The target is a BlaI/MecI/CopY family transcriptional regulator from Oscillospiraceae. The site lies mainly on its C-terminal helices and an intervening loop, where a hydrophobic surface is bordered by charged side chains.

Target sequence: MNRLSDSEFTIMQEIWSRSGPVTAGGLVEAFSERRGWKIQTVSTFLTRLVDKGMLTCEKHGGQNLYRVAVSEADYRAGETRDFLREVHGGSVQSFFAALGSPGSLSGAEIEELRRWLDGEGTK

Starting design, a 90-residue minibinder: SEEKVQEVAAEAYSELLQAMLEIIKEAKDLDEAQERFDEAYDVVKAKAMEQVKDESDEDKEKLLRKVQRGKSVFGNILEFIFKQREAANQ

Predicted structure:
Amino acid sequence: MNRLSDSEFTIMQEIWSRSGPVTAGGLVEAFSERRGWKIQTVSTFLTRLVDKGMLTCEKHGGQNLYRVAVSEADYRAGETRDFLREVHGGSVQSFFAALGSPGSLSGAEIEELRRWLDGEGTK
Amino acid sequence: SEEKVQEVAAEAYSELLQAMLEIIKEAKDLDEAQERFDEAYDVVKAKAMEQVKDESDEDKEKLLRKVQRGKSVFGNILEFIFKQREAANQ
């Protein structure tokens, strides 16, 4: 699964911080001073984010409206799960064995963390 | 070399994991946890980059990206845990 590039993540952080749908024009105002990005550059990143499934796109009045498809929490869970699979031999089970040391986490906390990392987004 | 980068990265991940576990046990809230983890990360990063100071620029960049990924991952776990603790106290 492809991770977000630094630029893609930067845009997603701005979008996650907003309520409701965004347009390329609305986003370019946030980035023109900081990054020098023009609207065509922002539009290209938005298209990539739709292709990656992070956003959905709908046309409205001659403009593209973009909506969040993957929350920040869900993205971070997936990033974490992917890392643990790569480092711990494709299983989060060995990682949880390390967490089971006395005094670190309660059983309830371990179970909530397990649910988060298992990606129970099917519901 | 790739072997050196992988060896140093594995050590860095172990150190970040250990720091995370200590913070989970000791920190009072998310703000303290994040501050302490950022401090631990700076120490781990500096140690890792010193161990590859004589490696190529490509290998140094590769190691830096691996250490940054480890920070992101263990930081995500810390944030999740302390936000769960915060919600439980409401």

The binder faced this site with helices 1 and 3. All structures here were computed rather than measured, so every effect on binding is a prediction. Each design was made from, and compared with, the current lead, initially the starting sequence.

## Design 1: p.Leu21Phe + p.Phe80Tyr

Binder Leu21, in helix 1, touched target Leu99, while Phe80, in helix 3, lay against target Glu112, Leu113 and Trp116. The pair was predicted to weaken binding and was dropped. Phe21 additionally reached target Pro102, and Tyr80 hydrogen-bonded to the target's Glu112 backbone, gains that left the decline unexplained.

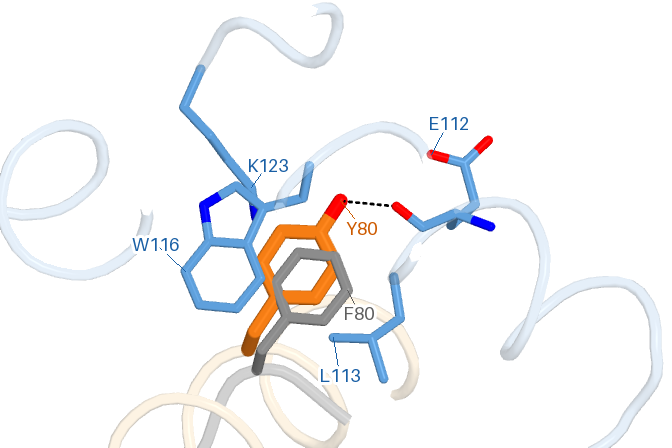
The p.Phe80Tyr substitution, old side chain gray and new orange, with target Glu112, Leu113 and Trp116 in blue. The close-ups each come from a single predicted structure, whose polar contacts are dashed; the description keeps to bonds found in a majority of the models.

## Design 2: p.Ile24Leu + p.Val73Arg

Binder Ile24 met the target loop at Ser104 and Leu105, and Val73 rested on target Thr80 and Phe83. This design was more likely to bind, by the model, and became the current lead. Leu24 kept the same partners, while Arg73 added a salt bridge to target Glu79. That charge pairing plausibly helped, although neighboring hydrogen bonds shifted and neither substitution was tested alone.

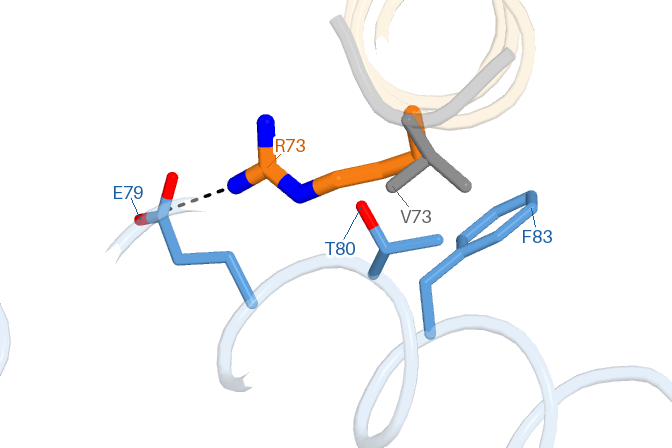
Binder p.Val73Arg beside target Glu79, Thr80 and Phe83.

## Design 3: p.Tyr13Arg + p.Met20Leu

In helix 1, Tyr13 covered target Phe83 and Val87, and Met20 touched target Phe95. Predicted binding weakened sharply. Arg13 retained both partners, but Leu20 had no stable contact. Placing charge on a hydrophobic patch, losing methionine's flexible reach, or both may have been responsible.

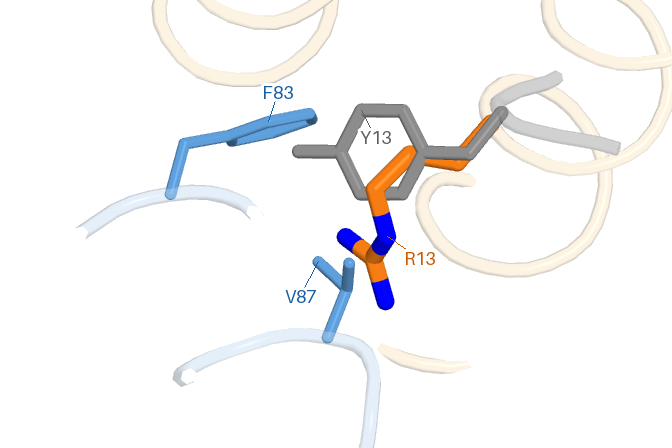
Binder p.Tyr13Arg with target Phe83 and Val87.

## Design 4: p.Leu21Val

Binder Leu21 now lay against target Ser104 and hydrogen-bonded to it through its backbone. Valine left predicted binding essentially unchanged and was not kept. It only grazed target Leu99, Ser101 and Ser104, suggesting that close packing here mattered little.

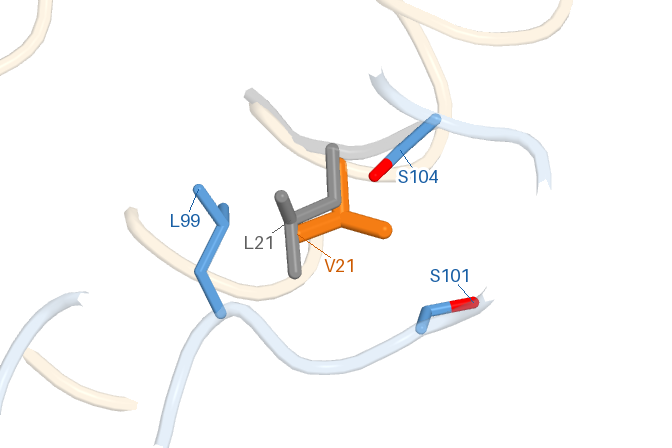
Binder p.Leu21Val near target Leu99, Ser101 and Ser104.

## Design 5: p.Arg73Ile + p.Ile77Val

Binder Arg73 paired with target Glu79, and Ile77 sat among target Thr80, Phe95 and Leu113. The model rated this design less likely to bind. Ile73 preserved the packing without the salt bridge, and the shorter Val77 reached only target Leu113. Either loss could have contributed.

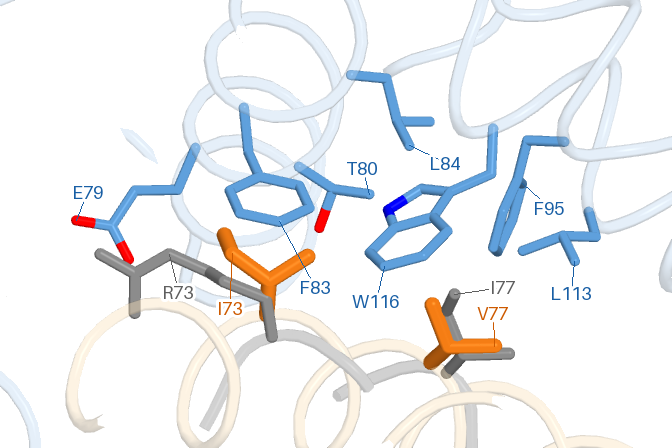
Binder p.Arg73Ile + p.Ile77Val with target Glu79, Thr80, Phe95 and Leu113.

## Design 6: p.Tyr13Trp + p.Glu79Ile

Binder Tyr13 contacted target Phe83 and Val87, whereas the binder's own Glu79 had no consistent partner. Predicted binding stayed about level, and the current lead stood. Trp13 covered the same patch and Ile79 merely brushed target Arg76, so a larger aromatic ring apparently added little.

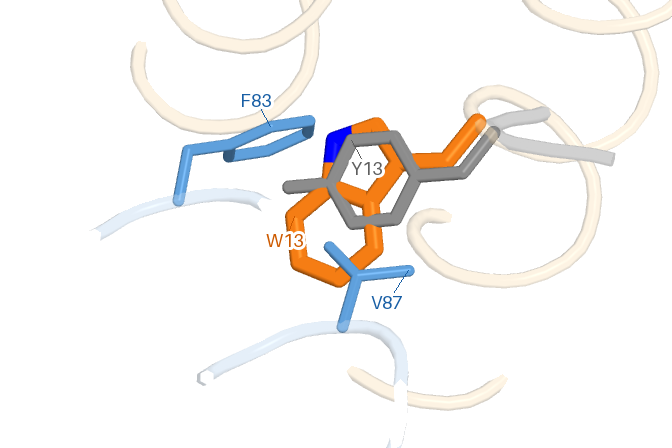
Binder p.Tyr13Trp against target Phe83 and Val87.

## Design 7: p.Leu21Tyr + p.Arg69Glu

Binder Leu21 touched target Ser104, while Arg69, in helix 3, formed a salt bridge with target Glu86 near the like-charged target Arg3. The substitutions were predicted to weaken binding greatly. Tyr21 contacted target Ala98 and Leu99, and Glu69 paired with target Arg3 but faced Glu86. Repulsion between the glutamates, or bulk at position 21, may have outweighed the new bridge.

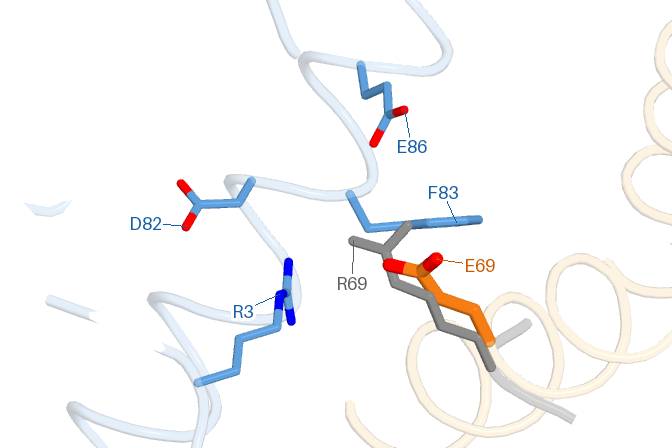
Binder p.Arg69Glu among target Arg3, Phe83 and Glu86.

## Design 8: p.Arg69Tyr + p.Arg73Tyr

These binder arginines bridged to target Glu86 and Glu79, respectively. With both replaced, the design was far less likely to bind, by the model. It could not be placed reliably, so blaming the loss of charge pairing remained an inference.

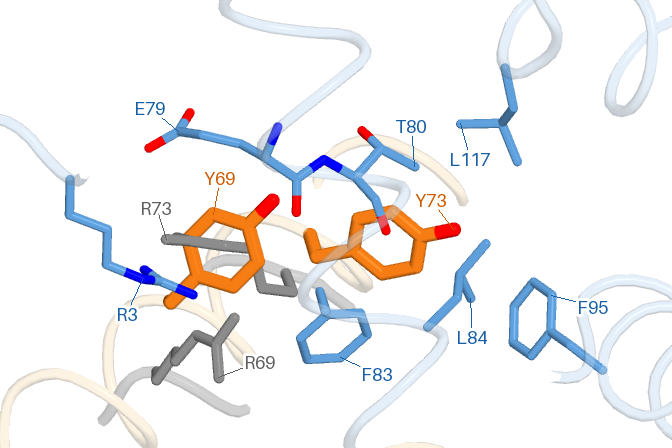
Binder p.Arg69Tyr + p.Arg73Tyr with target Arg3, Glu79, Thr80 and Phe83.

## Design 9: p.Gly70Lys + p.Phe74Asp

In helix 3, Gly70 skimmed target Phe83 and Phe74 leaned on it. A large weakening of binding was predicted. The modeled arrangement was too uncertain to assign contacts, but two charges beside a hydrophobic ring were probably costly to bury.

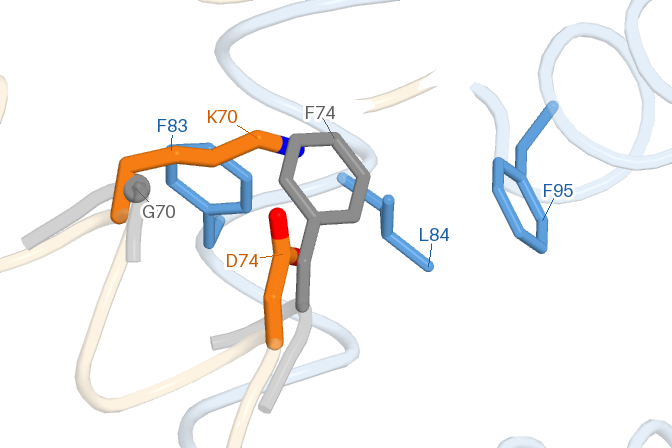
Binder p.Gly70Lys + p.Phe74Asp, overlaid on the earlier design's pose, with target Phe83, Leu84 and Phe95.

## Design 10: p.Leu21Arg

Binder Leu21 still adjoined target Ser104. Arginine was predicted to weaken binding. It touched target Leu99 and hydrogen-bonded to the Ala98 backbone, while binder Met20 shifted from target Phe95 to Leu99. A long, charged side chain may have disturbed this nonpolar neighborhood more than valine had.

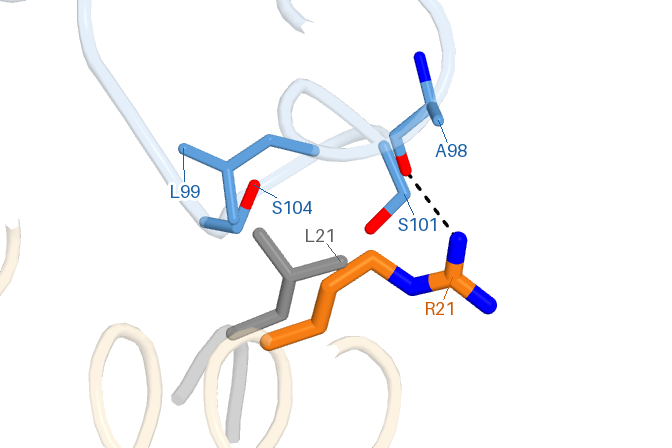
Binder p.Leu21Arg near target Ala98, Leu99 and Ser104.

## Design 11: p.Phe74Tyr

Binder Phe74 rested against target Phe83. Adding a hydroxyl was predicted to strengthen binding, and this design became the current lead. Tyr74 kept the ring contact and hydrogen-bonded to target His88, while binder Ile77 gained target Leu84. Tyrosine likely helped by reaching a polar partner without sacrificing aromatic packing.

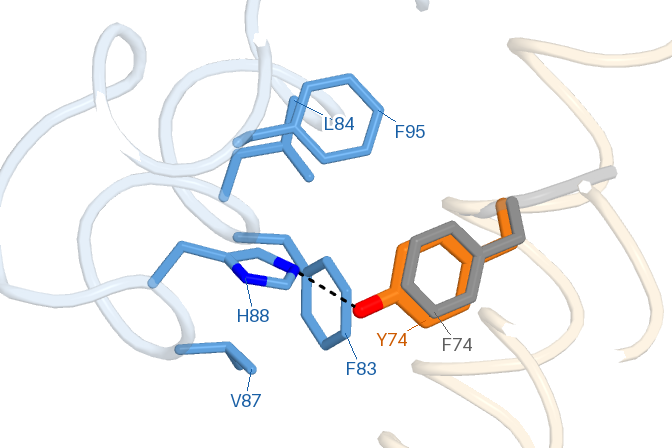
Binder p.Phe74Tyr with target Phe83, Leu84 and His88.

## Design 12: p.Arg69His + p.Arg85Asn

Far apart on helix 3, Arg69 and Arg85 formed salt bridges with target Glu86 and Glu109. The model judged binding less likely after their replacement. His69 touched only target Phe83, and Asn85 hydrogen-bonded to target Glu109 but lost arginine's bond to the Ser104 backbone. Shorter, largely neutral side chains seemed poor substitutes for the charge pairs.

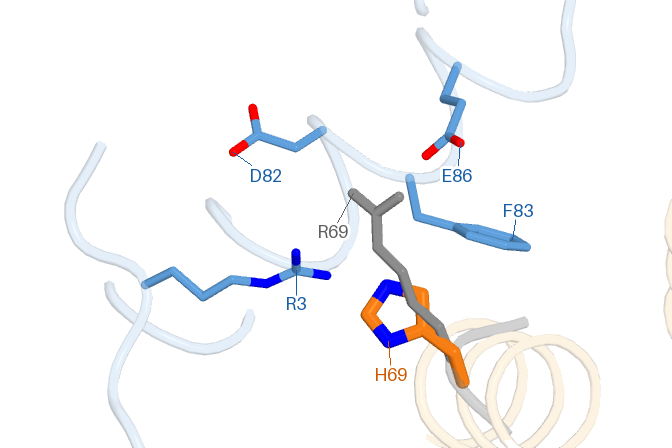
Binder p.Arg69His beside target Arg3, Phe83 and Glu86.

## Design 13: p.Leu21Ile + p.Arg69Lys

In the current lead, Leu21 contacted target Leu99 and Ser104, and Arg69 met target Phe83 and Glu86. Predicted binding hardly moved, and neither substitution was kept. Ile21 retained target Leu99 and Lys69 preserved the salt bridge, suggesting that either positive side chain could serve.

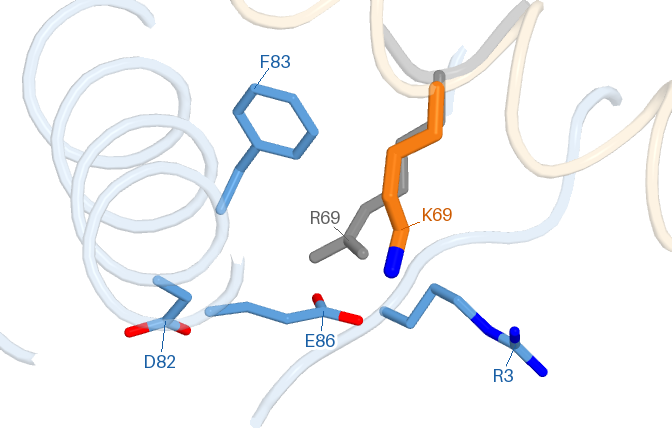
Binder p.Arg69Lys beside target Arg3, Phe83 and Glu86.

## Design 14: p.Arg73Asp + p.Tyr74Val

Binder Arg73 bridged to target Glu79, and Tyr74 engaged target Phe83 and His88. This design was much less likely to bind, by the model. Asp73 hydrogen-bonded to target Thr80 but lost the bridge, and Val74 made no lasting contact. Charge reversal and removal of the ring probably both contributed.

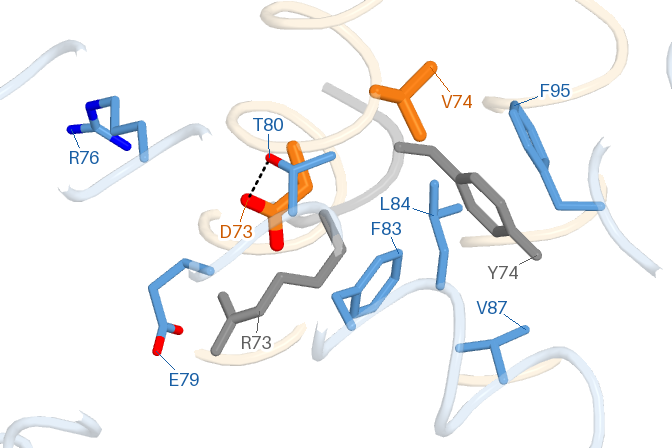
Binder p.Arg73Asp + p.Tyr74Val with target Glu79, Thr80 and Phe83.

## Design 15: p.Gln84Lys

Binder Gln84, late in helix 3, scarcely reached target Glu112. Lysine made no clear difference to predicted binding and was set aside. Its contact was equally marginal, apparently too loose for the opposite charges to matter.

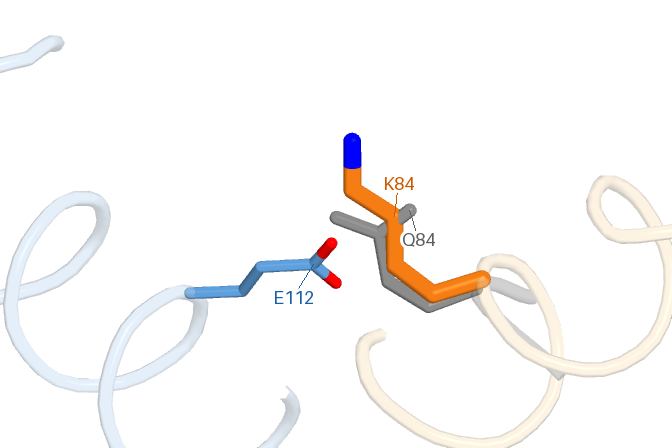
Binder p.Gln84Lys near target Glu112.

## Design 16: p.Ser72Arg

Binder Ser72, in helix 3, had no persistent target contact. By the model, the arginine design was about as likely to bind, so the current lead remained. Arg72 reached target Phe9 and formed a salt bridge with target Glu79, but binder Arg69 lost target Phe83, possibly offsetting the gain.

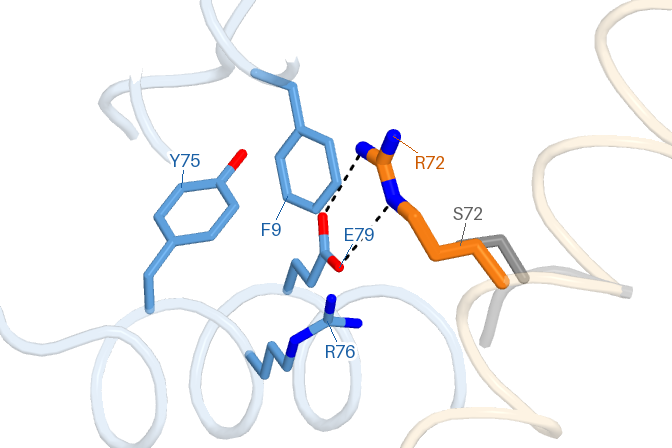
Binder p.Ser72Arg with target Phe9, Tyr75, Arg76 and Glu79.

## Design 17: p.Leu17Glu + p.Ser72Arg

Binder Leu17, in helix 1, lightly touched target His88 and Phe95, while Ser72 still lacked a partner. Together the substitutions were predicted to strengthen binding, and both entered the current lead. Arg72 again met target Phe9 and Glu79. Glu17 lay against target Phe95 and hydrogen-bonded to His88, which binder Tyr74 no longer did. Because Arg72 alone had been neutral, the gain likely depended on Glu17, by itself or together with Arg72.

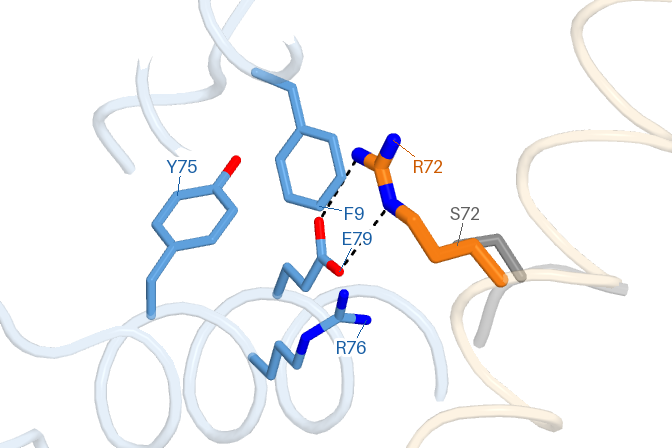
The p.Ser72Arg substitution of this pair, with target Phe9, Tyr75, Arg76 and Glu79.

## Design 18: p.Arg72Trp + p.Ile77Val

Binder Arg72 contacted target Phe9 and Glu79, and Ile77 met target Thr80, Phe95 and Leu113. The pair was predicted to weaken binding severely. Trp72 spread across target Phe9, Tyr75, Arg76 and Glu79 without a salt bridge, and Val77 touched only target Leu84. Contacts changed elsewhere too, suggesting that the binder had shifted into a poorer fit.

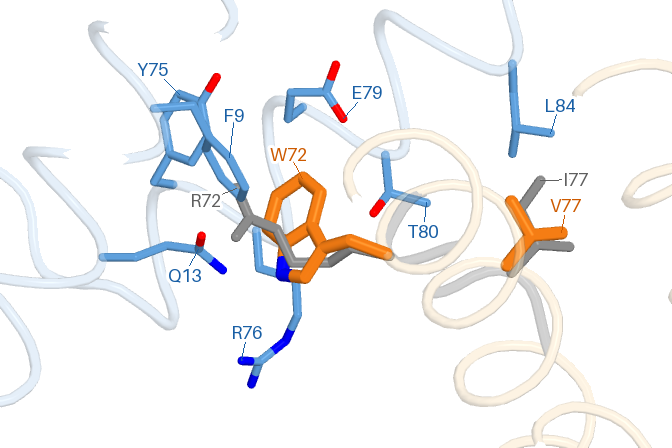
Binder p.Arg72Trp + p.Ile77Val, with the old binder overlaid on the new pose, near target Phe9, Tyr75, Glu79 and Leu84.

## What the predictions favored

Design 17 was the best overall and, by the model, far more likely to bind than the start. It carried p.Leu17Glu + p.Ile24Leu + p.Ser72Arg + p.Val73Arg + p.Phe74Tyr.

Final sequence: SEEKVQEVAAEAYSELEQAMLEILKEAKDLDEAQERFDEAYDVVKAKAMEQVKDESDEDKEKLLRKVQRGKRRYGNILEFIFKQREAANQ

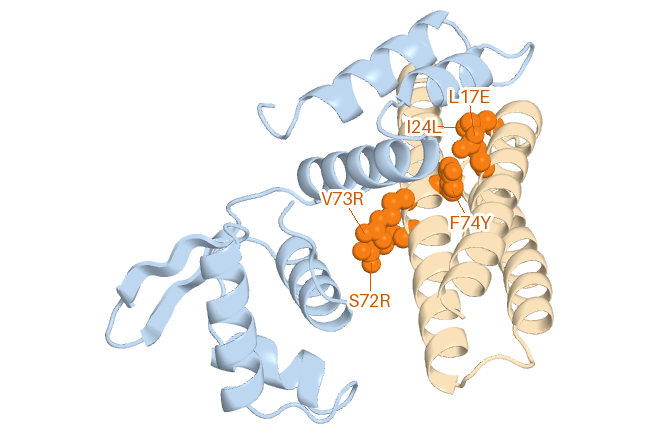
The final complex, target pale blue and binder pale orange, with side chains that differ from the start as orange spheres.

The predictions favored a hydrophobic center: binder aromatics at 13 and 74 against target Phe83, Met20 and Ile77 against target Phe95, Leu24 and Ile81 against target Leu105, and Phe80 against target Leu113 and Trp116. Around it, they favored positive binder side chains at 69, 73 and 85, facing target Glu86, Glu79 and Glu109. A hydrogen-bond partner for target His88 also appeared useful, supplied first by binder Tyr74 and then by Glu17 in the presence of Arg72.

Binder position 21 tolerated aliphatic side chains, whereas arginine and the designs with aromatics there fared worse. The predictions also disfavored removing the salt bridges, shortening the side chains at 20, 74 or 77, and replacing the central aromatics with charges. Most of these cautions came from paired substitutions, so each position's share remained uncertain.